# Antibody substitutions at an acidic and aromatic protein surface

A surface that sets carboxylates beside aromatic rings poses a mixed chemical problem: a binder must compensate the charges it removes from water while fitting closely against the rings. Here that surface belongs to a GST N-terminal domain-containing protein, and the binder is an antibody Fv. All structures and changes in binding are computed, not measured.

Target sequence: MGRSTEMVLYQAEWCSYCARVRKKMTDLLLDYKTVNVPYSHAERHEVKAASGQTSIPVLVDGDVVLDDDDDIIPYLERKYGAGAQAAS

Starting Fv: VH: EVQLVESGGGLVQPGRSLRLSCTASGFQLSYSQMSWVRQAPGKGLEWVAEIRSKEYNYHTEYAESVKGRFTISRDDSKSIVYLQMNSLRTEDTALYYCTRTGKIYDSPHNDDIFYLVVWGKGTTVTVSS VL: DIQMTQSPSSVSASVGDRVTITCRASQSIINVLNWYQQKPGKAPKLLIYAADILRSGVPSRFSGSGSGTDFTLTISSLQPEDFASYFCQQSYSHPWTFGGGTKVEME

Computed backbone of the complex, before any changes:
């Protein structure tokens, strides 16, 4: 194993950028917890506490916090993808 | 740290060409949508062009004032975005900024909302006789 | 093209003042309106996107409101670092367009 069981994705099923991240996590066979958020940004207290801002998706992986799918996806590929396997 | 560094500006005569470069660091350019925005001396901001990532087939859009004369392109392996500016006119004189586009999905309206989240410091283009 | 009309073009204010800047779109842009701050000799910085969402690290004295055609940026208590030019921008349809800017300057 060795995969993080404490990865958290702040997301919503209706968010297409969240879906993009979920697809990447599925392709990499990663386990993660989801925290679903309301439509209203003002009500996204958990996302704000985790990332300092209210947009989704937000990934938390240990000490790493990322708040843009265009940053999350290359991070997942670097850490958990084929390149990471080659480095180990 | 995320950085955008523009280069290639200078003083040129009308009708000539320049190519601007924008070197990206601190993020993977290949996943990002990028734009050029310009600001004439003492004036406001004008969006010039955009290019989307490979996932969106590198789709481009242009302001009407530059369409047919300017071409935005990218080399993701070098982390560089280009703006090829042909048939330059005096009204193209400006500080040219490279920008990274951020986005959110607005579910109530089922649409994307884009914004210019990272800006370089710009490169100056002066077109004058 | 969607025209963005910003007012006032300039405002003189003192530290501690409440400053309100307005932006009007020539047609409805729903909530697809962003605000940028630009200090002299510097690149613009994103403050607010989607009319009312603050970018990470932007002080809470900044707020945005509005929908449709009329939008407002408010600085609740002006600080010395807030003297700058402010631009609204729509990204509802291409070409993306900016307002003419509002210069907030020391009285």
């Amino acid at each position: 194993m060795g995969r993080s069981t404490e990865m958290v994705l702040y997301q919503a099923e209706w968010c297409s950028y969240c879906a993009r991240v979920r697809k990447k996590m599925t392709d990499l066979l990663l386990d993660y917890k989801t925290v679903n958020v309301p439509y209203s940004h003002a009500e996204r207290h958990e996302v704000k506490a985790a990332s300092g801002q209210t947009s989704i998706p937000v990934l938390v992986d240990g000490d790493v916090v990322l708040d843009d799918d265009d940053d999350i996806i290359p991070y997942l590929e670097r850490k958990y993808g084929a390149g990471a396997q080659a480095a180990s | 740290e995320v950085q955008l560094v523009e280069s290639g500006g200078g003083l040129v005569q009308p009708g000539r060409s320049l190519r601007l470069s924008c070197t990206a660091s601190g993020f993977q350019l290949s996943y990002s949508q990028m734009s050029w925005v310009r600001q004439a001396p003492g004036k406001g901001l004008e969006w010039v062009a955009e290019i989307r990532s490979k996932e969106y087939n590198y789709h481009t859009e242009y302001a009407e004032s530059v369409k047919g004369r300017f071409t935005i392109s990218r080399d993701d392996s070098k982390s560089i975005v280009y703006l090829q500016m042909n048939s330059l006119r005096t009204e193209d004189t400006a500080l040219y900024y490279c920008t990274r586009t951020g986005k959110i999905y607005d579910s109530p309206h089922n649409d994307d909302i884009f914004y210019l989240v990272v800006w370089g410091k710009g490169t100056t283009v002066t077109v004058s006789s | 093209d969607i025209q963005m009309t910003q007012s006032p073009s300039s405002v003189s204010a003192s530290v501690g003042d409440r400053v309100t800047i307005t932006c009007r779109a020539s047609q409805s842009i729903i909530n697809v309106l962003n605000w940028y701050q630009q200090k002299p000799g510097k690149a613009p910085k994103l403050l607010i996107y989607a009319a009312d969402i603050l970018r990470s690290g932007v002080p809470s004295r900044f707020s945005g409101s509005g929908s449709g055609t009329d939008f407002t940026l408010t600085i609740s208590s002006l600080q010395p670092e807030d003297f700058a030019s402010y631009f609204c921008q729509q990204s509802y349809s291409h070409p993306w367009t900016f307002g003419g800017g509002t210069k907030v300057e020391m009285e």

Numbering is sequential along each chain. Antibody residues are marked heavy or light, and all others belong to the target. Each mutant is built on and compared with the reference, the best design so far.

## CDR-H3 and the aromatic patch

Mutant 1 is heavy F27W + S107V. Heavy Phe27, in CDR-H1, grazes Asp71, while heavy Ser107, in CDR-H3, rests against Trp14 and Tyr39. The mutant is predicted to bind less favorably than the starting reference. No reliable pose emerges, so the cause is unclear.

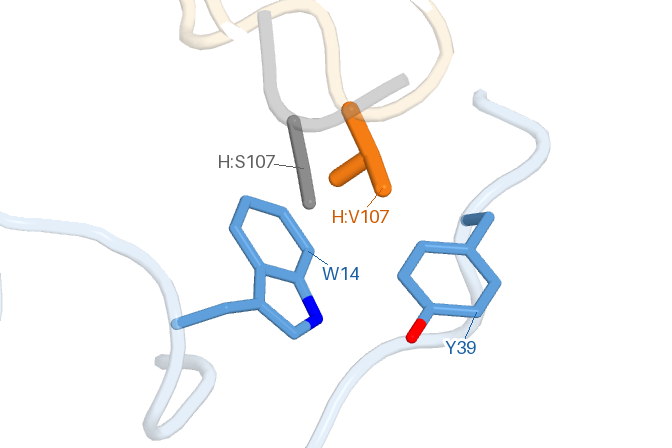
Heavy S107V beside Trp14 and Tyr39, with the old side chain gray, the new one orange and target residues blue. Each close-up shows one of several predicted models, with close polar atoms joined by dashes; the description keeps to bonds found in a majority of the models.

Mutant 2 is heavy Y31R + Y105I + P108L. Heavy Tyr31 lies against helical Asp70, Ile73 and Pro74, heavy Tyr105 meets Trp14, Cys15 and Tyr17, and heavy Pro108 brushes Tyr39. The predicted effect is much weaker binding. The geometry is uncertain, but lost aromatic packing is a plausible cause.

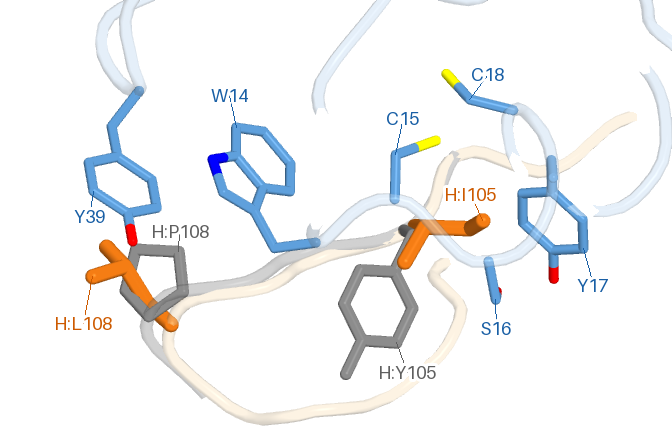
Heavy Y105I + P108L, overlaid on the reference pose, near Trp14, Tyr17 and Tyr39.

Mutant 3 is heavy G102S + S107P + P108M. Heavy Gly102 has no steady partner, heavy Ser107 touches Trp14 and Tyr39, and heavy Pro108 just reaches Tyr39. Predicted affinity rises far above the reference, and all three substitutions are carried forward. Heavy Ser102 hydrogen-bonds to Asp68, heavy Pro107 keeps the aromatic contacts, and heavy Met108 settles against Tyr39, although heavy Tyr105 leaves Cys15. The added contacts and a stiffer loop may each contribute.

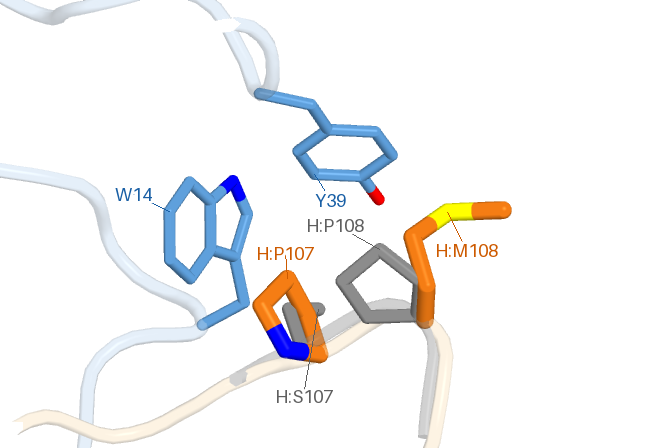
Heavy S107P + P108M beside Trp14 and Tyr39.

## The interface rim

Mutant 4 is heavy Y31F + light I53V. Heavy Tyr31 covers Asp70, Ile73 and Pro74, and light Ile53, in CDR-L2, leans on His41. The pair is predicted to reduce affinity. Both smaller residues keep the same partners, so the contacts do not explain the loss.

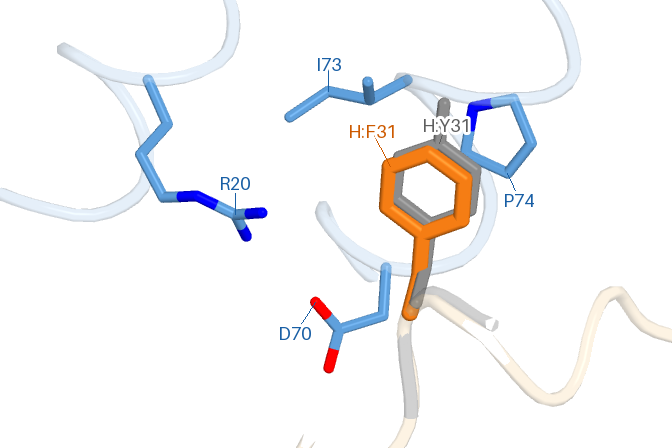
Heavy Y31F with Arg20, Asp70, Ile73 and Pro74.

Mutant 5 is heavy I104Y + heavy D112H + light V32S. Heavy Ile104 skims Tyr17, His41 and Ser55, heavy Asp112 touches and hydrogen-bonds to Tyr17, and light Val32 makes no lasting contact. The modelled mutant binds about as favorably as the reference, which is retained. Heavy Tyr104 gains packing and a hydrogen bond at His41, heavy His112 preserves the Tyr17 interactions, and light Ser32 stays unengaged. Heavy Met108 loses Tyr39, perhaps offsetting the gain.

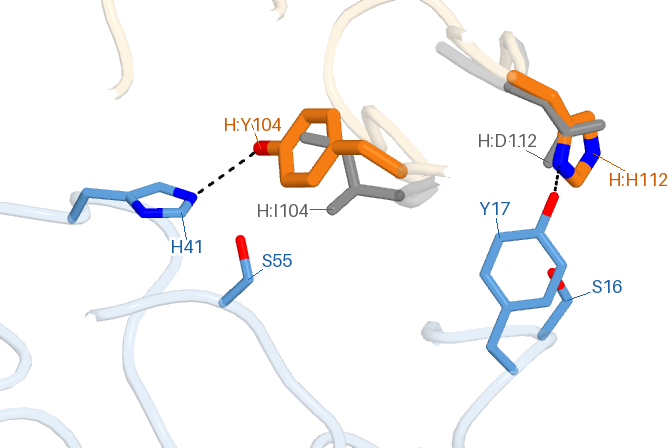
Heavy I104Y + D112H near Tyr17, His41 and Ser55.

## The aspartate cluster and neighboring rings

Mutant 6 is heavy R100K + heavy Y105W + light Y49G. Heavy Arg100 forms salt bridges with Asp68 and Asp71, heavy Tyr105 contacts Trp14 and Tyr17, and light Tyr49, a framework residue, hydrogen-bonds to Ser55. Binding is expected to weaken greatly, and the complex cannot be placed confidently. Retaining charge and aromaticity may not preserve fit, though removing the light-chain ring could also be responsible.

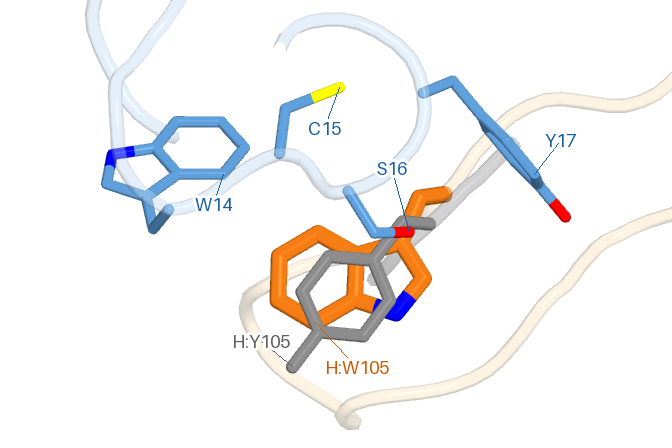
Heavy Y105W beside Trp14, Cys15, Ser16 and Tyr17.

Mutant 7 is heavy Y31S + heavy M108D + light I53R. The original residues rest on the helix bearing Ile73, on Tyr39 and on His41, respectively. Computed affinity sinks far below the reference. No dependable structure results, but exchanging these packing groups for small or charged ones probably sacrifices hydrophobic contact.

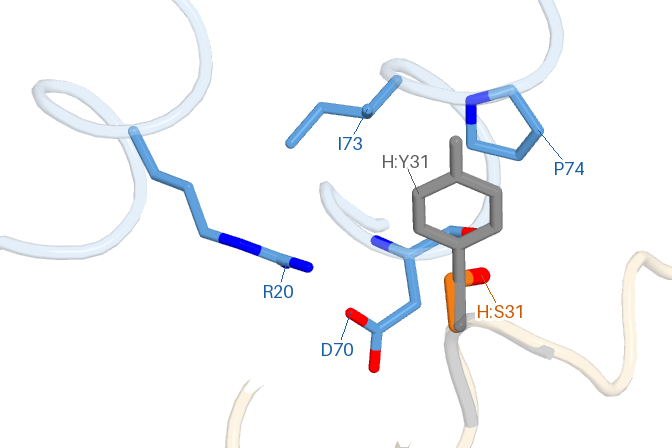
Heavy Y31S, overlaid on the reference pose, near Asp70, Ile73 and Pro74.

Mutant 8 is heavy K103Y + Y105L. Heavy Lys103 lies along Tyr17 and pairs with Asp68, Asp69 and Asp70, despite the nearby positive Arg20; heavy Tyr105 meets Trp14 and Tyr17. The combination is predicted to reduce affinity sharply. Its pose is unresolved, but a neutral tyrosine cannot replace lysine's salt bridges, and leucine may fit the rings poorly.

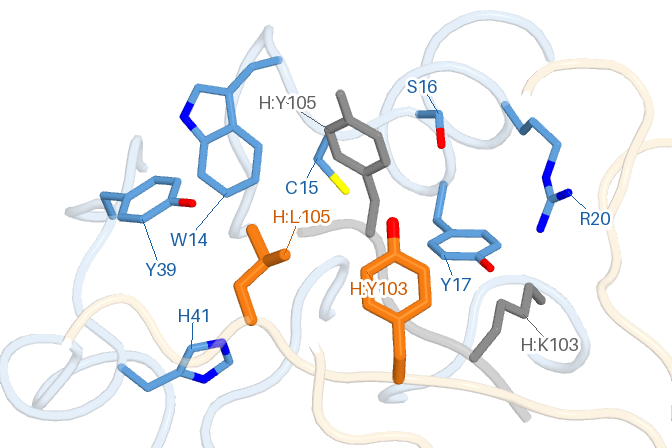
Heavy K103Y + Y105L near Trp14, Tyr17 and Arg20.

Mutant 9 is heavy Y105G + heavy P107S + light Y49N. Heavy Tyr105 and heavy Pro107 together cover Trp14, Tyr17 and Tyr39, while light Tyr49 bonds to Ser55. In the modelled complex, binding is far less favorable. Heavy Gly105 and heavy Ser107 only graze the rings, light Asn49 has no stable partner, and light Ser56 loses Gln53. Reduced packing across the site is the likely explanation.

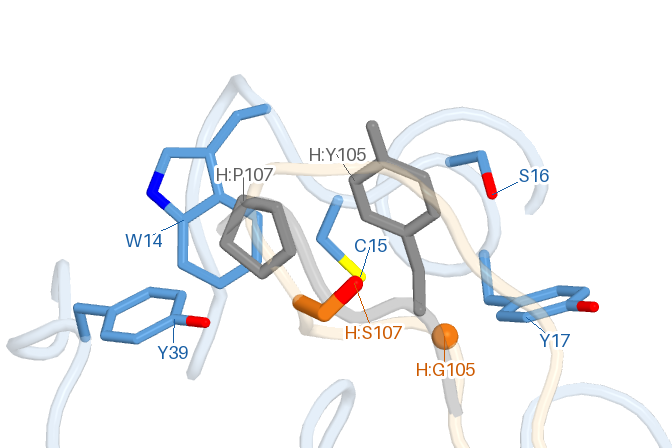
Heavy Y105G + P107S with Trp14, Tyr17 and Tyr39.

Mutant 10 is heavy R100N + I104F. Heavy Arg100 bridges Asp68 and Asp71, whereas heavy Ile104 only brushes Tyr17, His41 and Ser55. The expected effect is much weaker binding. Lost charge pairing is a reasonable inference, but without a trustworthy pose, crowding by phenylalanine cannot be excluded.

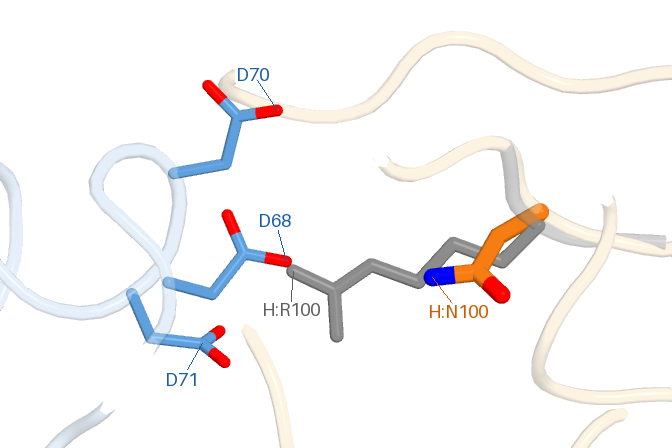
Heavy R100N, overlaid on the reference pose, with Asp68, Asp70 and Asp71.

## Heavy position 105 and the surrounding loops

Mutant 11 is heavy Y105T + light S56G. Heavy Tyr105 sits against Trp14 and Tyr17, and light Ser56, in CDR-L2, against Gln53. Predicted affinity rises, making this the new reference. Heavy Thr105 gives up Trp14, keeps Tyr17 and hydrogen-bonds to Ser16, while light Gly56 skims Gly52 and Gln53. Heavy Asp106 gains contact with Tyr39, and light Tyr49 loses its Ser55 bond. The interface may settle differently, but this mutant alone cannot show which substitution helps.

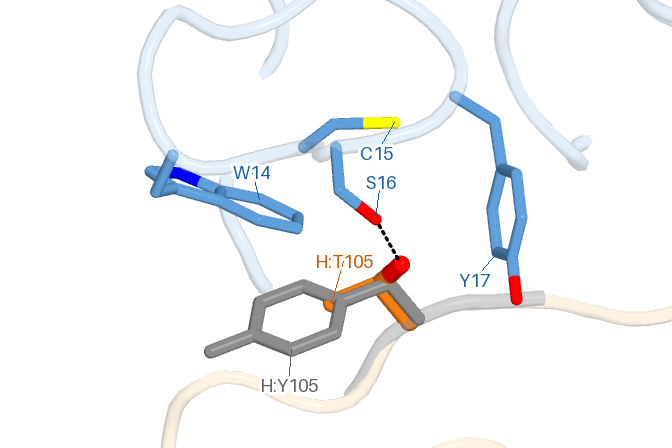
Heavy Y105T beside Trp14, Ser16 and Tyr17.

Mutant 12 is heavy R100E + T105L. Heavy Arg100 pairs with Asp68 and Asp71, and heavy Thr105 engages Ser16 and Tyr17. The change is computed to be strongly affinity-reducing and yields no reliable pose. Glutamate is probably repelled by the aspartates, and leucine lacks a hydroxyl to offer Ser16.

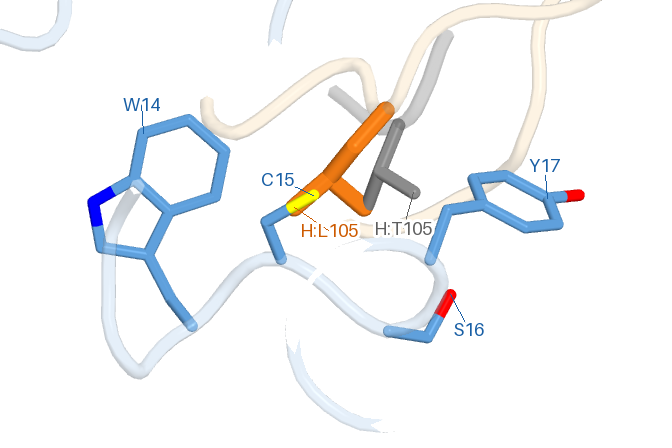
Heavy T105L, overlaid on the reference pose, near Trp14, Ser16 and Tyr17.

Mutant 13 is heavy S102K + T105A + M108E. Heavy Ser102 bonds to Asp68, heavy Thr105 meets Ser16 and Tyr17, and heavy Met108 rests on Tyr39. The modelled mutant binds far less favorably. Yet heavy Lys102 touches Asp68 and pairs with Asp71, heavy Ala105 keeps Tyr17, and heavy Glu108 hydrogen-bonds to Tyr39. The Ser16 bond disappears, as does packing between heavy Asp106 and Tyr39. These contacts hardly explain so large a loss; desolvating the new charges may cost more than they return.

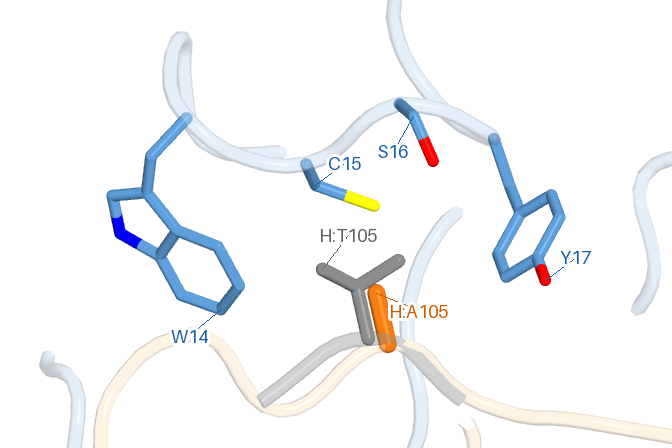
Heavy T105A with Trp14, Ser16 and Tyr17.

Mutant 14 is heavy T105Y alone, replacing the threonine that bonds to Ser16 and touches Tyr17. Binding is expected to strengthen, and the substitution is kept. Heavy Tyr105 forgoes Ser16 and again contacts both Trp14 and Tyr17, suggesting that aromatic packing outweighs that hydrogen bond. The gain in mutant 11 therefore probably comes from light S56G.

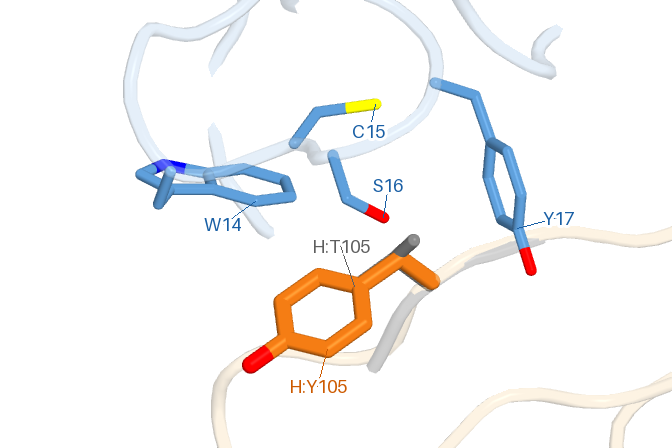
Heavy T105Y beside Trp14, Ser16 and Tyr17.

Mutant 15 is heavy R100N + D106M. Heavy Arg100 bridges Asp68 and Asp71, and heavy Asp106 touches and hydrogen-bonds to Tyr39. Predicted affinity falls far below the reference. The new contacts cannot be assigned, but losing these polar interactions is a plausible cause.

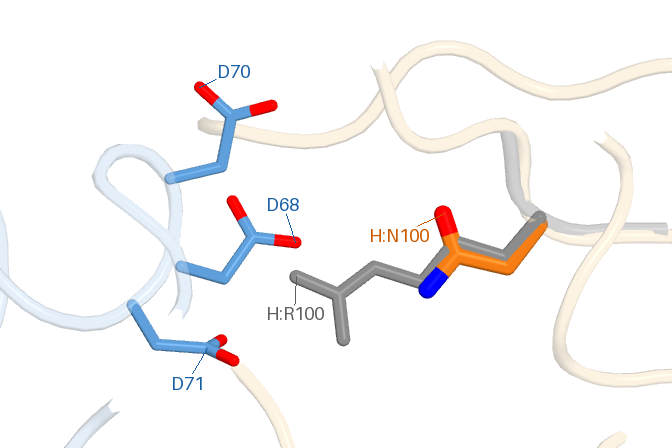
Heavy R100N, overlaid on the reference pose, near Asp68, Asp70 and Asp71.

## The whole interface

Mutant 14 is the best design overall, with far better predicted binding than the start. It carries heavy G102S + S107P + P108M and light S56G.

Final Fv: VH: EVQLVESGGGLVQPGRSLRLSCTASGFQLSYSQMSWVRQAPGKGLEWVAEIRSKEYNYHTEYAESVKGRFTISRDDSKSIVYLQMNSLRTEDTALYYCTRTSKIYDPMHNDDIFYLVVWGKGTTVTVSS VL: DIQMTQSPSSVSASVGDRVTITCRASQSIINVLNWYQQKPGKAPKLLIYAADILRGGVPSRFSGSGSGTDFTLTISSLQPEDFASYFCQQSYSHPWTFGGGTKVEME

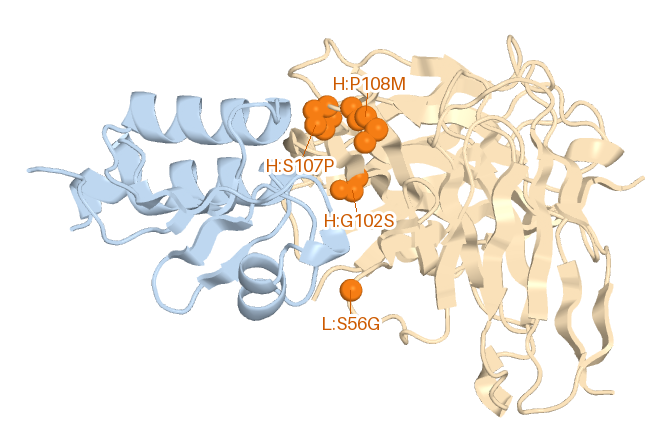
The final complex, with the target pale blue, the binder pale orange and side chains that differ from the start as orange spheres.

The predictions favor a CDR-H3 that serves both chemistries. At the aspartates, they favor positive heavy Arg100 and heavy Lys103, with a small hydrogen-bond donor at heavy 102. Over Trp14, Tyr17 and Tyr39, they favor heavy Tyr105, heavy Pro107 and heavy Met108, supported by hydrogen bonds from heavy positions 106 and 112. At the rim, heavy Tyr31 covers the helix, light Ile53 meets His41, and glycine suits light 56.

Only the preferences at heavy 105 and, indirectly, light 56 are isolated; the rest draw on combined substitutions and modelled contacts. Within that limit, the predictions favor avoiding loss or reversal of the positive charges, smaller side chains at the packing tyrosines, and acidic residues at heavy 108.